# Side-chain recognition between a minibinder and a fungal protein

The target was a fungal-type protein kinase domain-containing protein from Agaricales.

Target sequence: MLFTFRRREVPWEVVDSKSVHPVPMYYEDEDIDIVTVAEADTCGTYVFDVKNWKRGNELRNAVLFAQKQLLKNVSNNGYNVLLLESWQLTVLRRGKHHRVEVRYNGRPARAVGKQPSRRPPPFIGVLGGDPQTA

Starting binder sequence: SRKELLEEILEVKNEVAMLIRKVRELGLPKSARKIASKAYRALHKAGEDGQDPKKMIKVLEKAKAELEEAIAAN

Backbone model:
Amino acid sequence: MLFTFRRREVPWEVVDSKSVHPVPMYYEDEDIDIVTVAEADTCGTYVFDVKNWKRGNELRNAVLFAQKQLLKNVSNNGYNVLLLESWQLTVLRRGKHHRVEVRYNGRPARAVGKQPSRRPPPFIGVLGGDPQTA
Amino acid sequence: SRKELLEEILEVKNEVAMLIRKVRELGLPKSARKIASKAYRALHKAGEDGQDPKKMIKVLEKAKAELEEAIAAN
């Protein structure tokens, strides 16, 4: 039998989720020279506590940050691009507090020579703005 | 609903991405590969910030149809 003295805790509740399946980020008619492709995909999980939950850029910024962080992390092994990118976003609520969790995935690779334009996370637009405004 | 429209957009996006990959895997001729490159660009443009969801779905459905036609022709 356990006698414990603990704070009252309310569990986090999932209130939204979105998933973007893997998207090729570079195609054959682009001038990119891939020298090395990692043997496996890499993944990062990033958690954001949102203090002012307002309509705005919080979800978009979380996914943008996750992409940048994953690219920074793989750069430690000499990689500079992600060939297939995907992400999952989960919005959690506990009372007035919101938390955004982003899981970001990609296949690291090293490209040399002329650098291609960096692309934002695939389908980031599904998080932005009002879909319809009368 | 907005949720339903966004889910449809993601579904069509996945179909377009799969068809683009199919063109590469089947080793189709240059005319089909040009259509795949066009569809690839449409895929990324449709996913940009600030896009109207109704326009996004239209662009993706057009890309899907062009890919399907190109694959069927070969």
């Amino acid at each position: 039998m356990l006698f414990t003295f603990r704070r009252r805790e309310v569990p986090w509740e999932v209130v939204d989720s979105k998933s973007v399946h893997p998207v090729p980020m570079y195609y054959e008619d682009e001038d990119i020279d891939i020298v090395t492709v990692a043997e496996a995909d890499t993944c990062g999980t990033y958690v954001f506590d949102v203090k002012n939950w307002k309509r705005g850029n919080e979800l978009r910024n979380a996914v943008l940050f996750a992409q940048k962080q994953l690219l920074k992390n793989v750069s430690n092994n000499g990689y500079n691009v992600l060939l297939l990118e995907s992400w999952q976003l989960t919005v959690l609520r506990r009372g007035k507090h919101h938390r955004v969790e982003v899981r970001y995935n990609g296949r690291p690779a090293r490209a040399v020579g002329k650098q291609p334009s960096r692309r934002p996370p695939p389908f980031i637009g599904v998080l932005g703005g009002d879909p319809q405004t009368a | 609903s907005r949720k339903e429209l966004l889910e449809e957009i993601l579904e069509v996006k996945n179909e377009v991405a799969m068809l683009i990959r199919k063109v590469r895997e089947l080793g189709l001729p240059k005319s089909a590969r040009k259509i795949a490159s066009k569809a690839y660009r449409a895929l990324h443009k449709a996913g940009e910030d600030g896009q109207d969801p109704k326009k996004m779905i239209k662009v993706l459905e057009k890309a899907k149809a062009e890919l399907e036609e190109a694959i069927a022709a070969n």

All structures were computed, and each mutation's effect was inferred from a model's assessment of the predicted interface, not measured.

## Step 1: I9Y

Binder residue I9, in helix 1, lay against the target's F123. Replacing it with tyrosine was predicted to impair binding, so the starting design remained the template for the next mutation. The model could not place the variant reliably. A bulky ring with a polar tip may have been too much for the space beside F123.

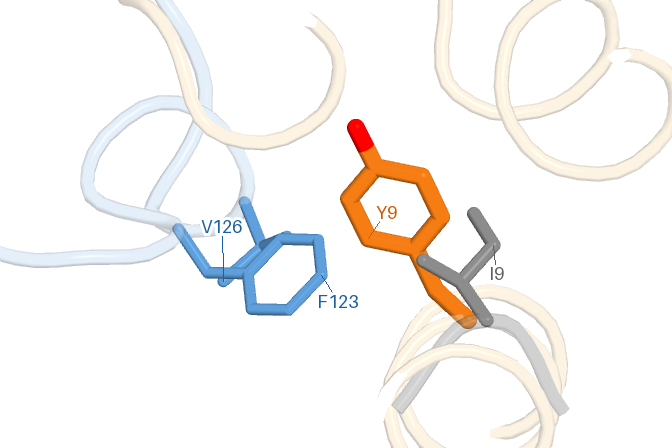
I9Y near target F123 and V126, with the old side chain in gray, the new one in orange and target residues in blue. Here and below, any dashes link polar atoms that lie close in one sampled model; the description keeps to bonds found in a majority of the models.

## Step 2: R24V

Valine replaced R24 of helix 1, which only grazed target Y26 and Y27. Predicted binding was essentially unchanged, and the template kept its arginine. V24 rested against Y27, while binder R33 gained a hydrogen bond to that tyrosine's backbone, but these additions brought no clear advantage.

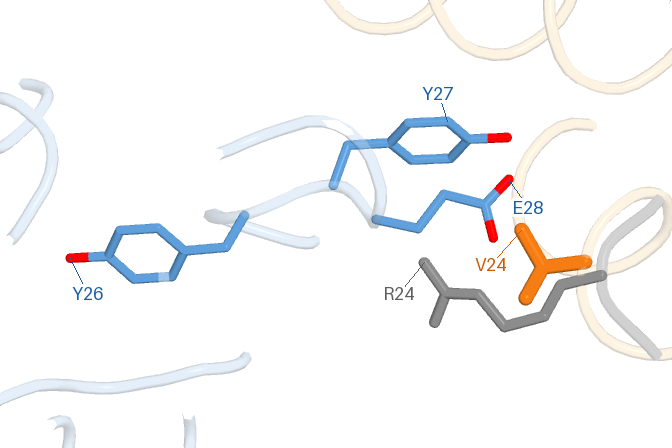
R24V beside target Y26, Y27 and E28.

## Step 3: N14L

N14, in helix 1, touched target H21 and formed a hydrogen bond with it. With leucine in its place the design was less likely to bind, by the model, and the mutation was dropped. No dependable binding arrangement emerged. Leucine resembles asparagine in size but has no polar side-chain atoms, so loss of the hydrogen bond was a plausible cause.

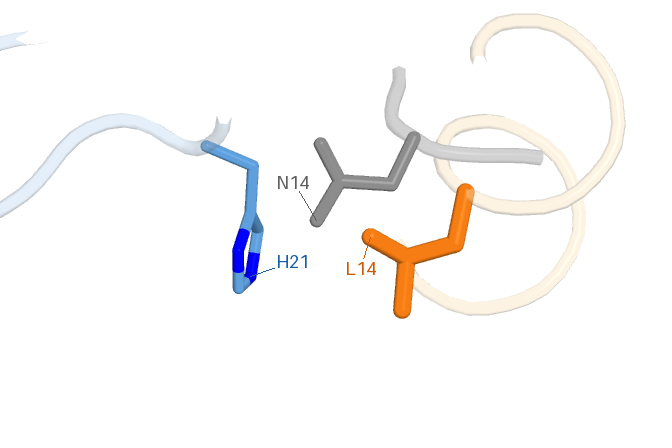
N14L next to target H21.

## Step 4: D49H

The binder's loop residue D49, which lay against target R60 in a salt bridge, was changed to histidine. The mutation was predicted to impair binding and was not kept. The binder's position became uncertain. Histidine is mostly neutral and probably could not replace a carboxylate as the partner of a positively charged arginine.

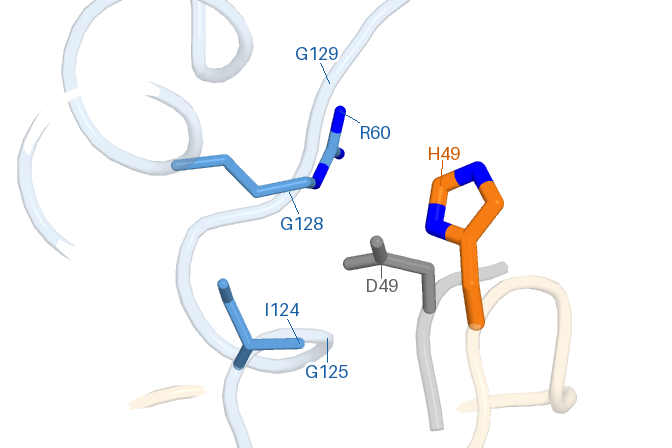
D49H with target R60, I124, G125, G128 and G129.

## Step 5: G47R

G47, in helix 2, made backbone-to-backbone hydrogen bonds with target I124 and G125. Arginine here made binding less likely, by the model, and glycine was retained. The prediction gave no trustworthy complex to inspect. Such hydrogen bonds require the main chains to approach closely, and a long side chain may have held them apart.

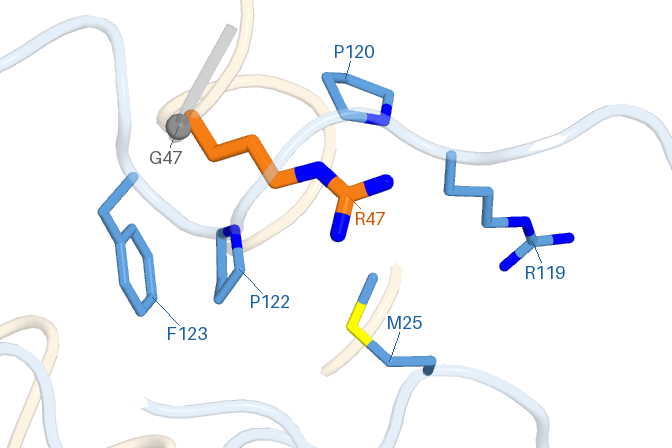
G47R among target M25, R119, P120, P122 and F123.

## Step 6: D49L

This step exchanged D49, the loop's salt-bridge partner for target R60, for leucine. Binding was predicted to be impaired, and the template stood. The model did not settle on a placement. The shared result of histidine and leucine suggested that the negative charge mattered more than simply offering R60 a surface to lie against.

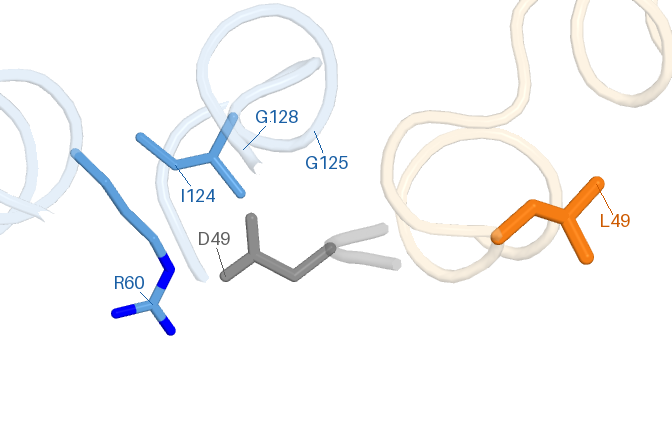
D49L, overlaid on the earlier design's pose, near target R60, I124, G125 and G128.

## Step 7: N14Q

Glutamine was substituted for N14, the helix 1 residue hydrogen-bonded to target H21. By the model, this variant was less likely to bind, and asparagine stayed. Its position on the target was poorly defined. Glutamine keeps the amide but adds a methylene group, so, taken with N14L, the result implied a need for both polarity and a particular reach.

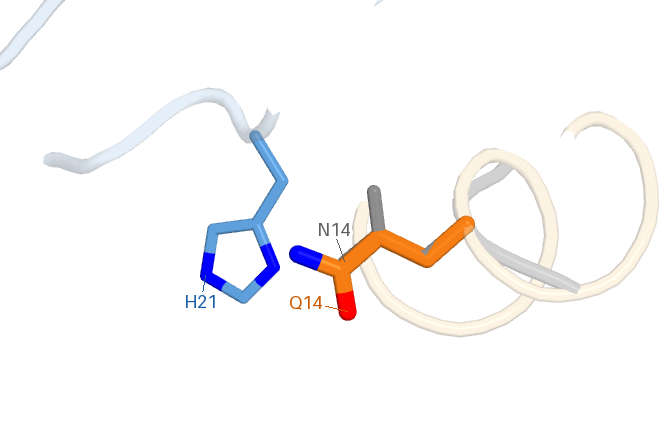
N14Q, superimposed on the earlier design's pose, beside target H21.

## Step 8: Y40L

Y40, in helix 2, touched target M25, Y26, Y27, E30 and R119, with hydrogen bonds to E30 and to the backbone of M25 and Y26. Its replacement by leucine was predicted to improve binding greatly, and the variant became the template.

L40 nestled against target P24 and Y27, and its neighbors readjusted. Binder R24 gained a hydrogen bond to the target's Y26 backbone, while binder R33 and R41 settled against target E28 and Y27, respectively. Binder I20 and A36 lost their contacts with Y27. The smaller, nonpolar side chain probably let this target loop seat better against the helices. Tyrosine's many contacts had been no guarantee of a good fit.

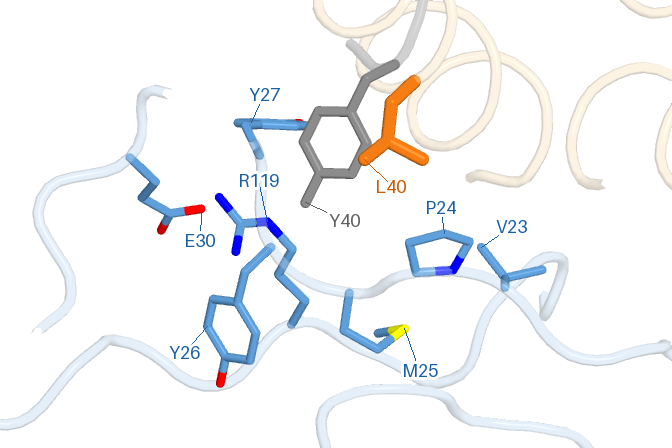
Y40L with target V23, P24, M25, Y26, Y27, E30 and R119.

## Step 9: L40D

L40, now in contact with target P24 and Y27, was mutated to aspartate. The design became far less likely to bind, by the model, and leucine was kept. No reliable complex was predicted. Aspartate branches as leucine does, but burying its charge against proline and tyrosine rings would probably cost hydration with little in return.

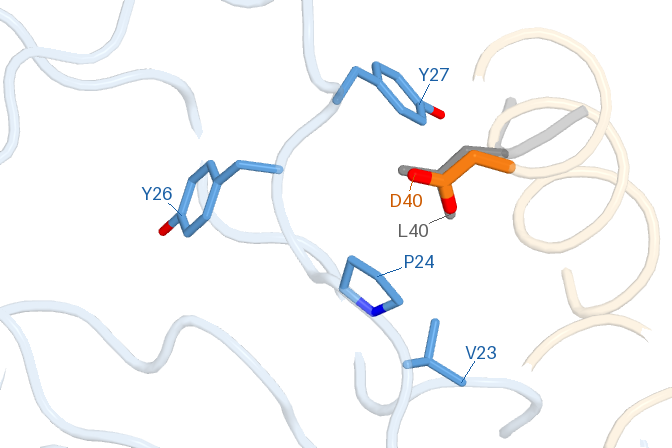
L40D near target V23, P24, Y26 and Y27.

## Step 10: S37N

In the template, S37 of helix 2 made only glancing contact with target Y27 and E28. Asparagine at this position was predicted to improve binding and was carried forward. N37 lay against Y27 and formed hydrogen bonds with target D29 and the E28 backbone. The longer polar side chain appeared to span a gap that serine had left open.

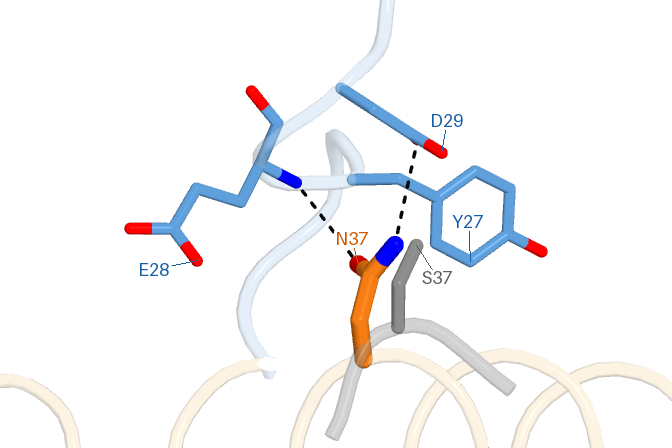
S37N alongside target Y27, E28 and D29.

## Step 11: R33K

Lysine took the place of R33, a helix 2 residue that ran alongside target E28 and formed a salt bridge with it. The exchange was predicted to impair binding, so it was set aside. K33 had no lasting contact with the target, and binder R24 took over the salt bridge. Positive charge alone seemed insufficient at position 33, where arginine's reach and broad guanidinium group may have been needed.

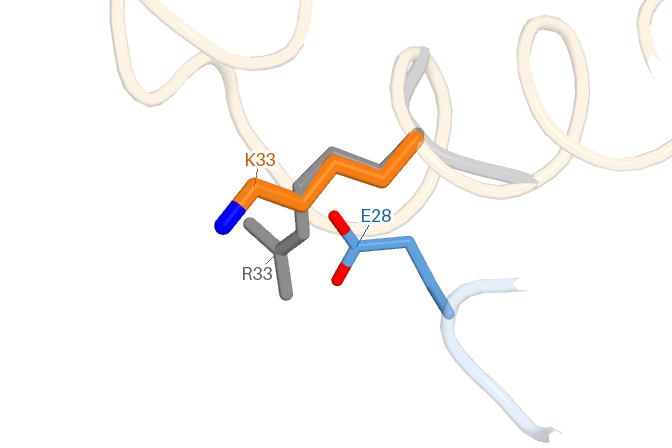
R33K and target E28.

## Step 12: L40V

L40, the helix 2 contact for target P24 and Y27, was shortened to valine. The model made this variant far less likely to bind, and the template was unchanged.

V40 still reached Y27 but no longer P24. On helix 1, binder R21 lost its hydrogen bond to the target's P22 backbone, and binder K13 and N14 rearranged their hydrogen bonds around target S19 and H21. Being nonpolar was apparently not enough. With tyrosine and aspartate also inferior, the site seemed to favor an aliphatic side chain just long enough to reach both target rings.

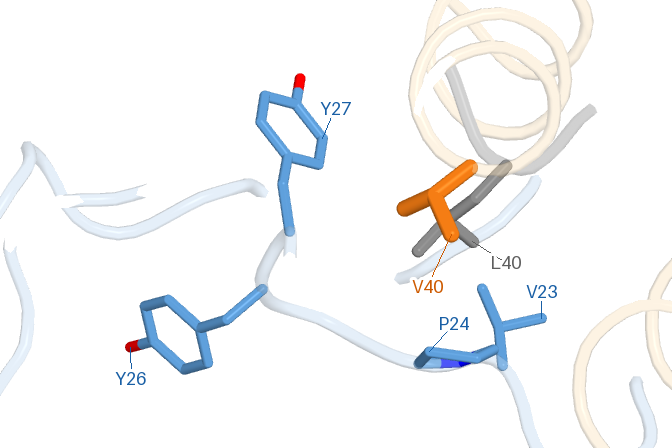
L40V with target V23, P24, Y26 and Y27.

## Step 13: R21L

R21, in helix 1, touched target P22, P24 and L84 and donated a hydrogen bond to the P22 backbone. With leucine there, the design was about as likely to bind, by the model, and the mutation was not adopted. L21 kept the contacts with P24 and L84 but gave up P22, while binder K13 and N14 shifted their bonding. Arginine may therefore have served largely through its nonpolar stem.

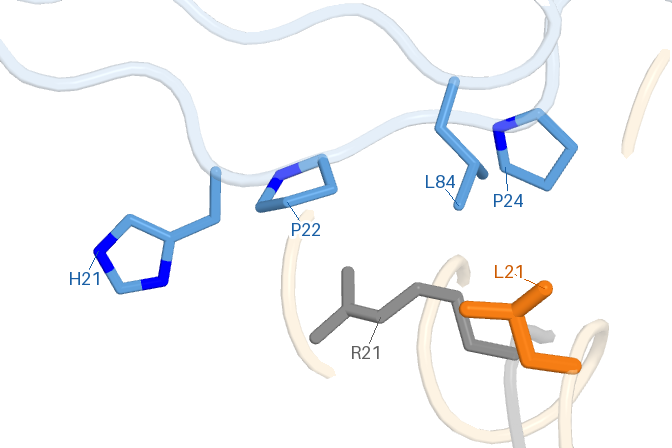
R21L among target H21, P22, P24 and L84.

## Step 14: R33Y

Binder R33, paired with target E28, was next changed to tyrosine. This was predicted to impair binding severely, and arginine remained. Y33 found no stable partner on the target, and binder N37 lost its contact with target Y27. As with lysine, binder R24 picked up E28 without making good the loss. Tyrosine may have cost more because it removed the charge as well as arginine's shape.

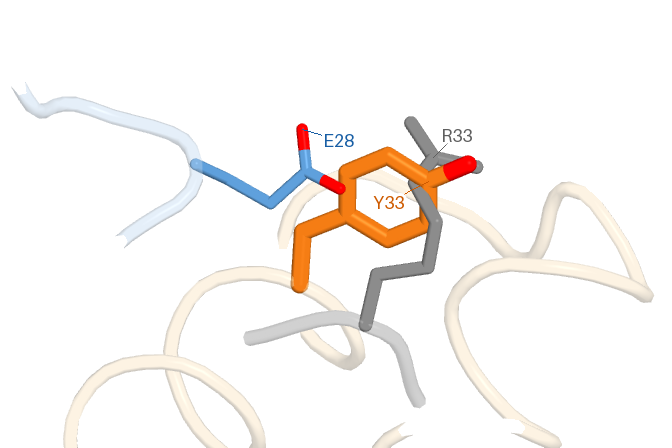
R33Y and target E28.

## Step 15: I71L

I71, in helix 3, had no persistent contact with the target. Changing it to leucine left predicted binding much as it was, and the template retained isoleucine. L71 also stayed clear of the target, consistent with a conservative exchange away from the interface.

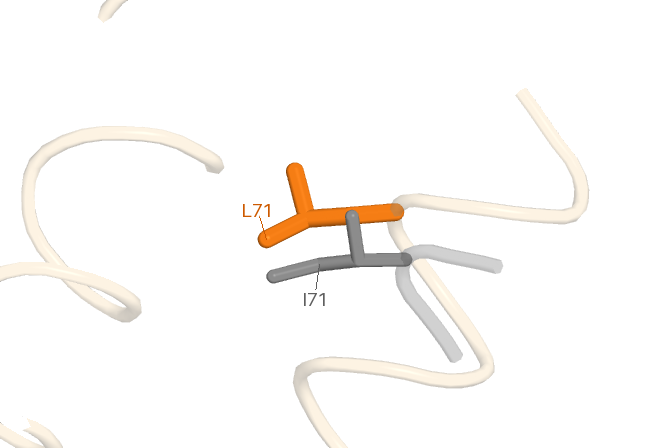
I71L, with no target residue near enough to be drawn.

## Step 16: I20L

Leucine replaced I20 of helix 1, which lightly brushed target P24. By the model, binding became less likely, and the mutation was discarded. L20 touched P24 just as lightly, while binder K13 lost its hydrogen bond to the target's S19 backbone. The contacts at position 20 did not themselves explain the result.

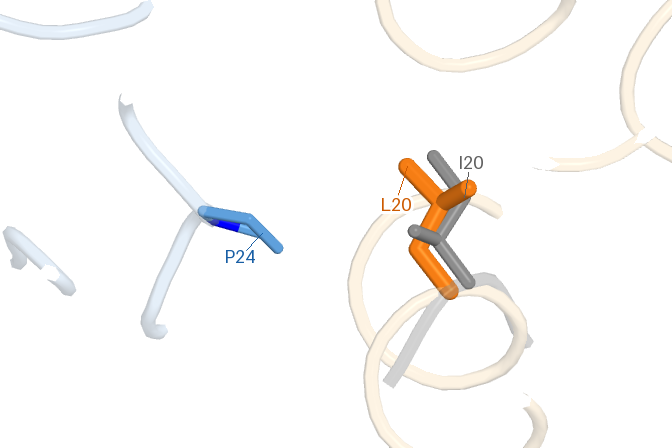
I20L near target P24.

## Step 17: I9L

In the current template, I9 of helix 1 only just reached target F123. Mutation to leucine was predicted to improve binding, and it entered the template. Both L9 and its binder neighbor L10 now rested against F123. Binder K13 moved its hydrogen bond from the target's S19 backbone to that of H21, which binder N14 released. Leucine branches farther from the main chain than isoleucine, and it probably met the ring more fully without the bulk of the tyrosine tried earlier.

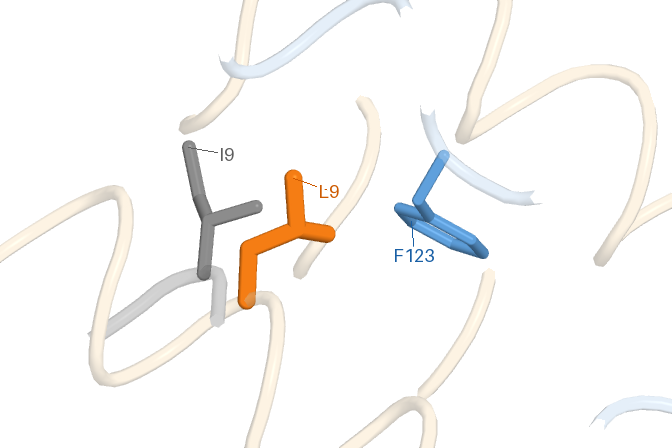
I9L beside target F123.

## Step 18: H44I

H44, in helix 2, touched target M25 and Y27 and formed hydrogen bonds with Y27 and the P24 backbone. Isoleucine here was predicted to impair binding, so histidine was preserved. I44 contacted target R119 instead, and binder R41 lost its salt bridge with target D29. New contacts from binder R2 to target D130 and from binder R24 to target E28 did not compensate. Histidine's polar ring probably secured the target loop in a way that a hydrocarbon could not.

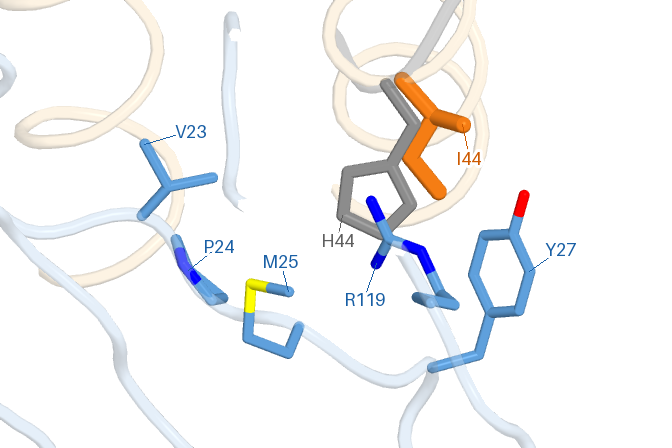
H44I with target V23, P24, M25, Y27 and R119.

## Step 19: K13G

K13, in helix 1, lay against target V23 and F123 and hydrogen-bonded to the H21 backbone. Reducing it to glycine made the design more likely to bind, by the model, and the mutation was kept.

G13 scarcely reached F123, and binder A46 lost contact with that ring. However, binder N14 gained hydrogen bonds to the backbone of target S19 and H21, and binder L10 reached target K18. Although glycine usually destabilizes a helix, removing the long side chain may have let helix 1 sit closer to the target strand.

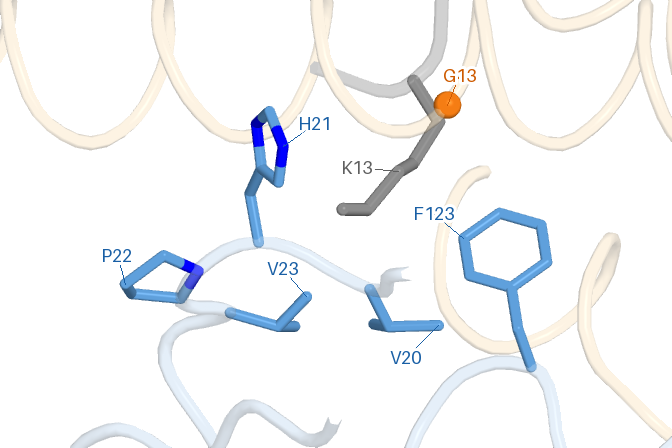
K13G near target V20, H21, P22, V23 and F123.

## The resulting design

The best design of the series combined I9L, K13G, S37N and Y40L. By the model, it was far more likely to bind than the starting design, and its interface was predicted with confidence.

Final binder sequence: SRKELLEELLEVGNEVAMLIRKVRELGLPKSARKIANKALRALHKAGEDGQDPKKMIKVLEKAKAELEEAIAAN

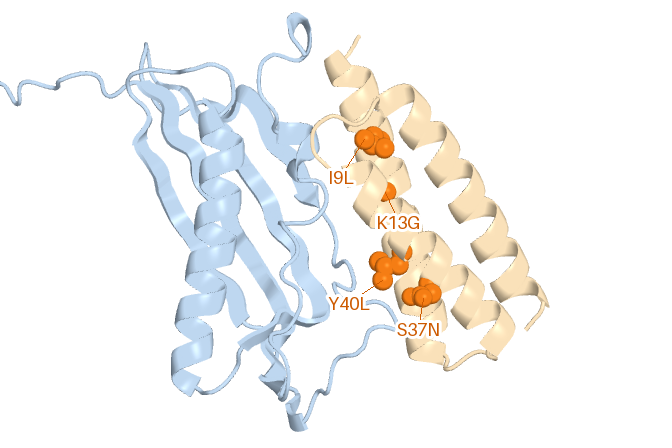
The whole final complex, with the target in pale blue, the binder in pale orange and side chains that differ from the start as orange spheres.

## What the predictions favored

The modelled interface rested on two nonpolar patches. Target P24 and Y27 were best served by leucine at binder position 40, where tyrosine, valine and aspartate were all far poorer. Target F123 gathered binder L9, L10, L43 and L60; at position 9, leucine was preferred to isoleucine, and tyrosine was disfavored.

Around these patches, the predictions favored polar side chains of matched length and charge: binder N14 for target S19 and H21, R33 for target E28, N37 for target E28 and D29, H44 for the target's P24 backbone, and D49 for target R60. Even close substitutes, glutamine at 14 and lysine at 33, were predicted to impair binding. Glycine was preferred to a long basic residue at binder positions 13 and 47, where the target's backbone lay nearby. Positions 21, 24 and 71 each tolerated the one mutation tried, whereas position 20 favored isoleucine over leucine for no clear reason.

The changes to avoid, by the model, were adding bulk where the backbones met, placing a charge or an ill-sized side chain against the nonpolar patches, and removing the partners of target H21, E28, R60 and the P24 backbone.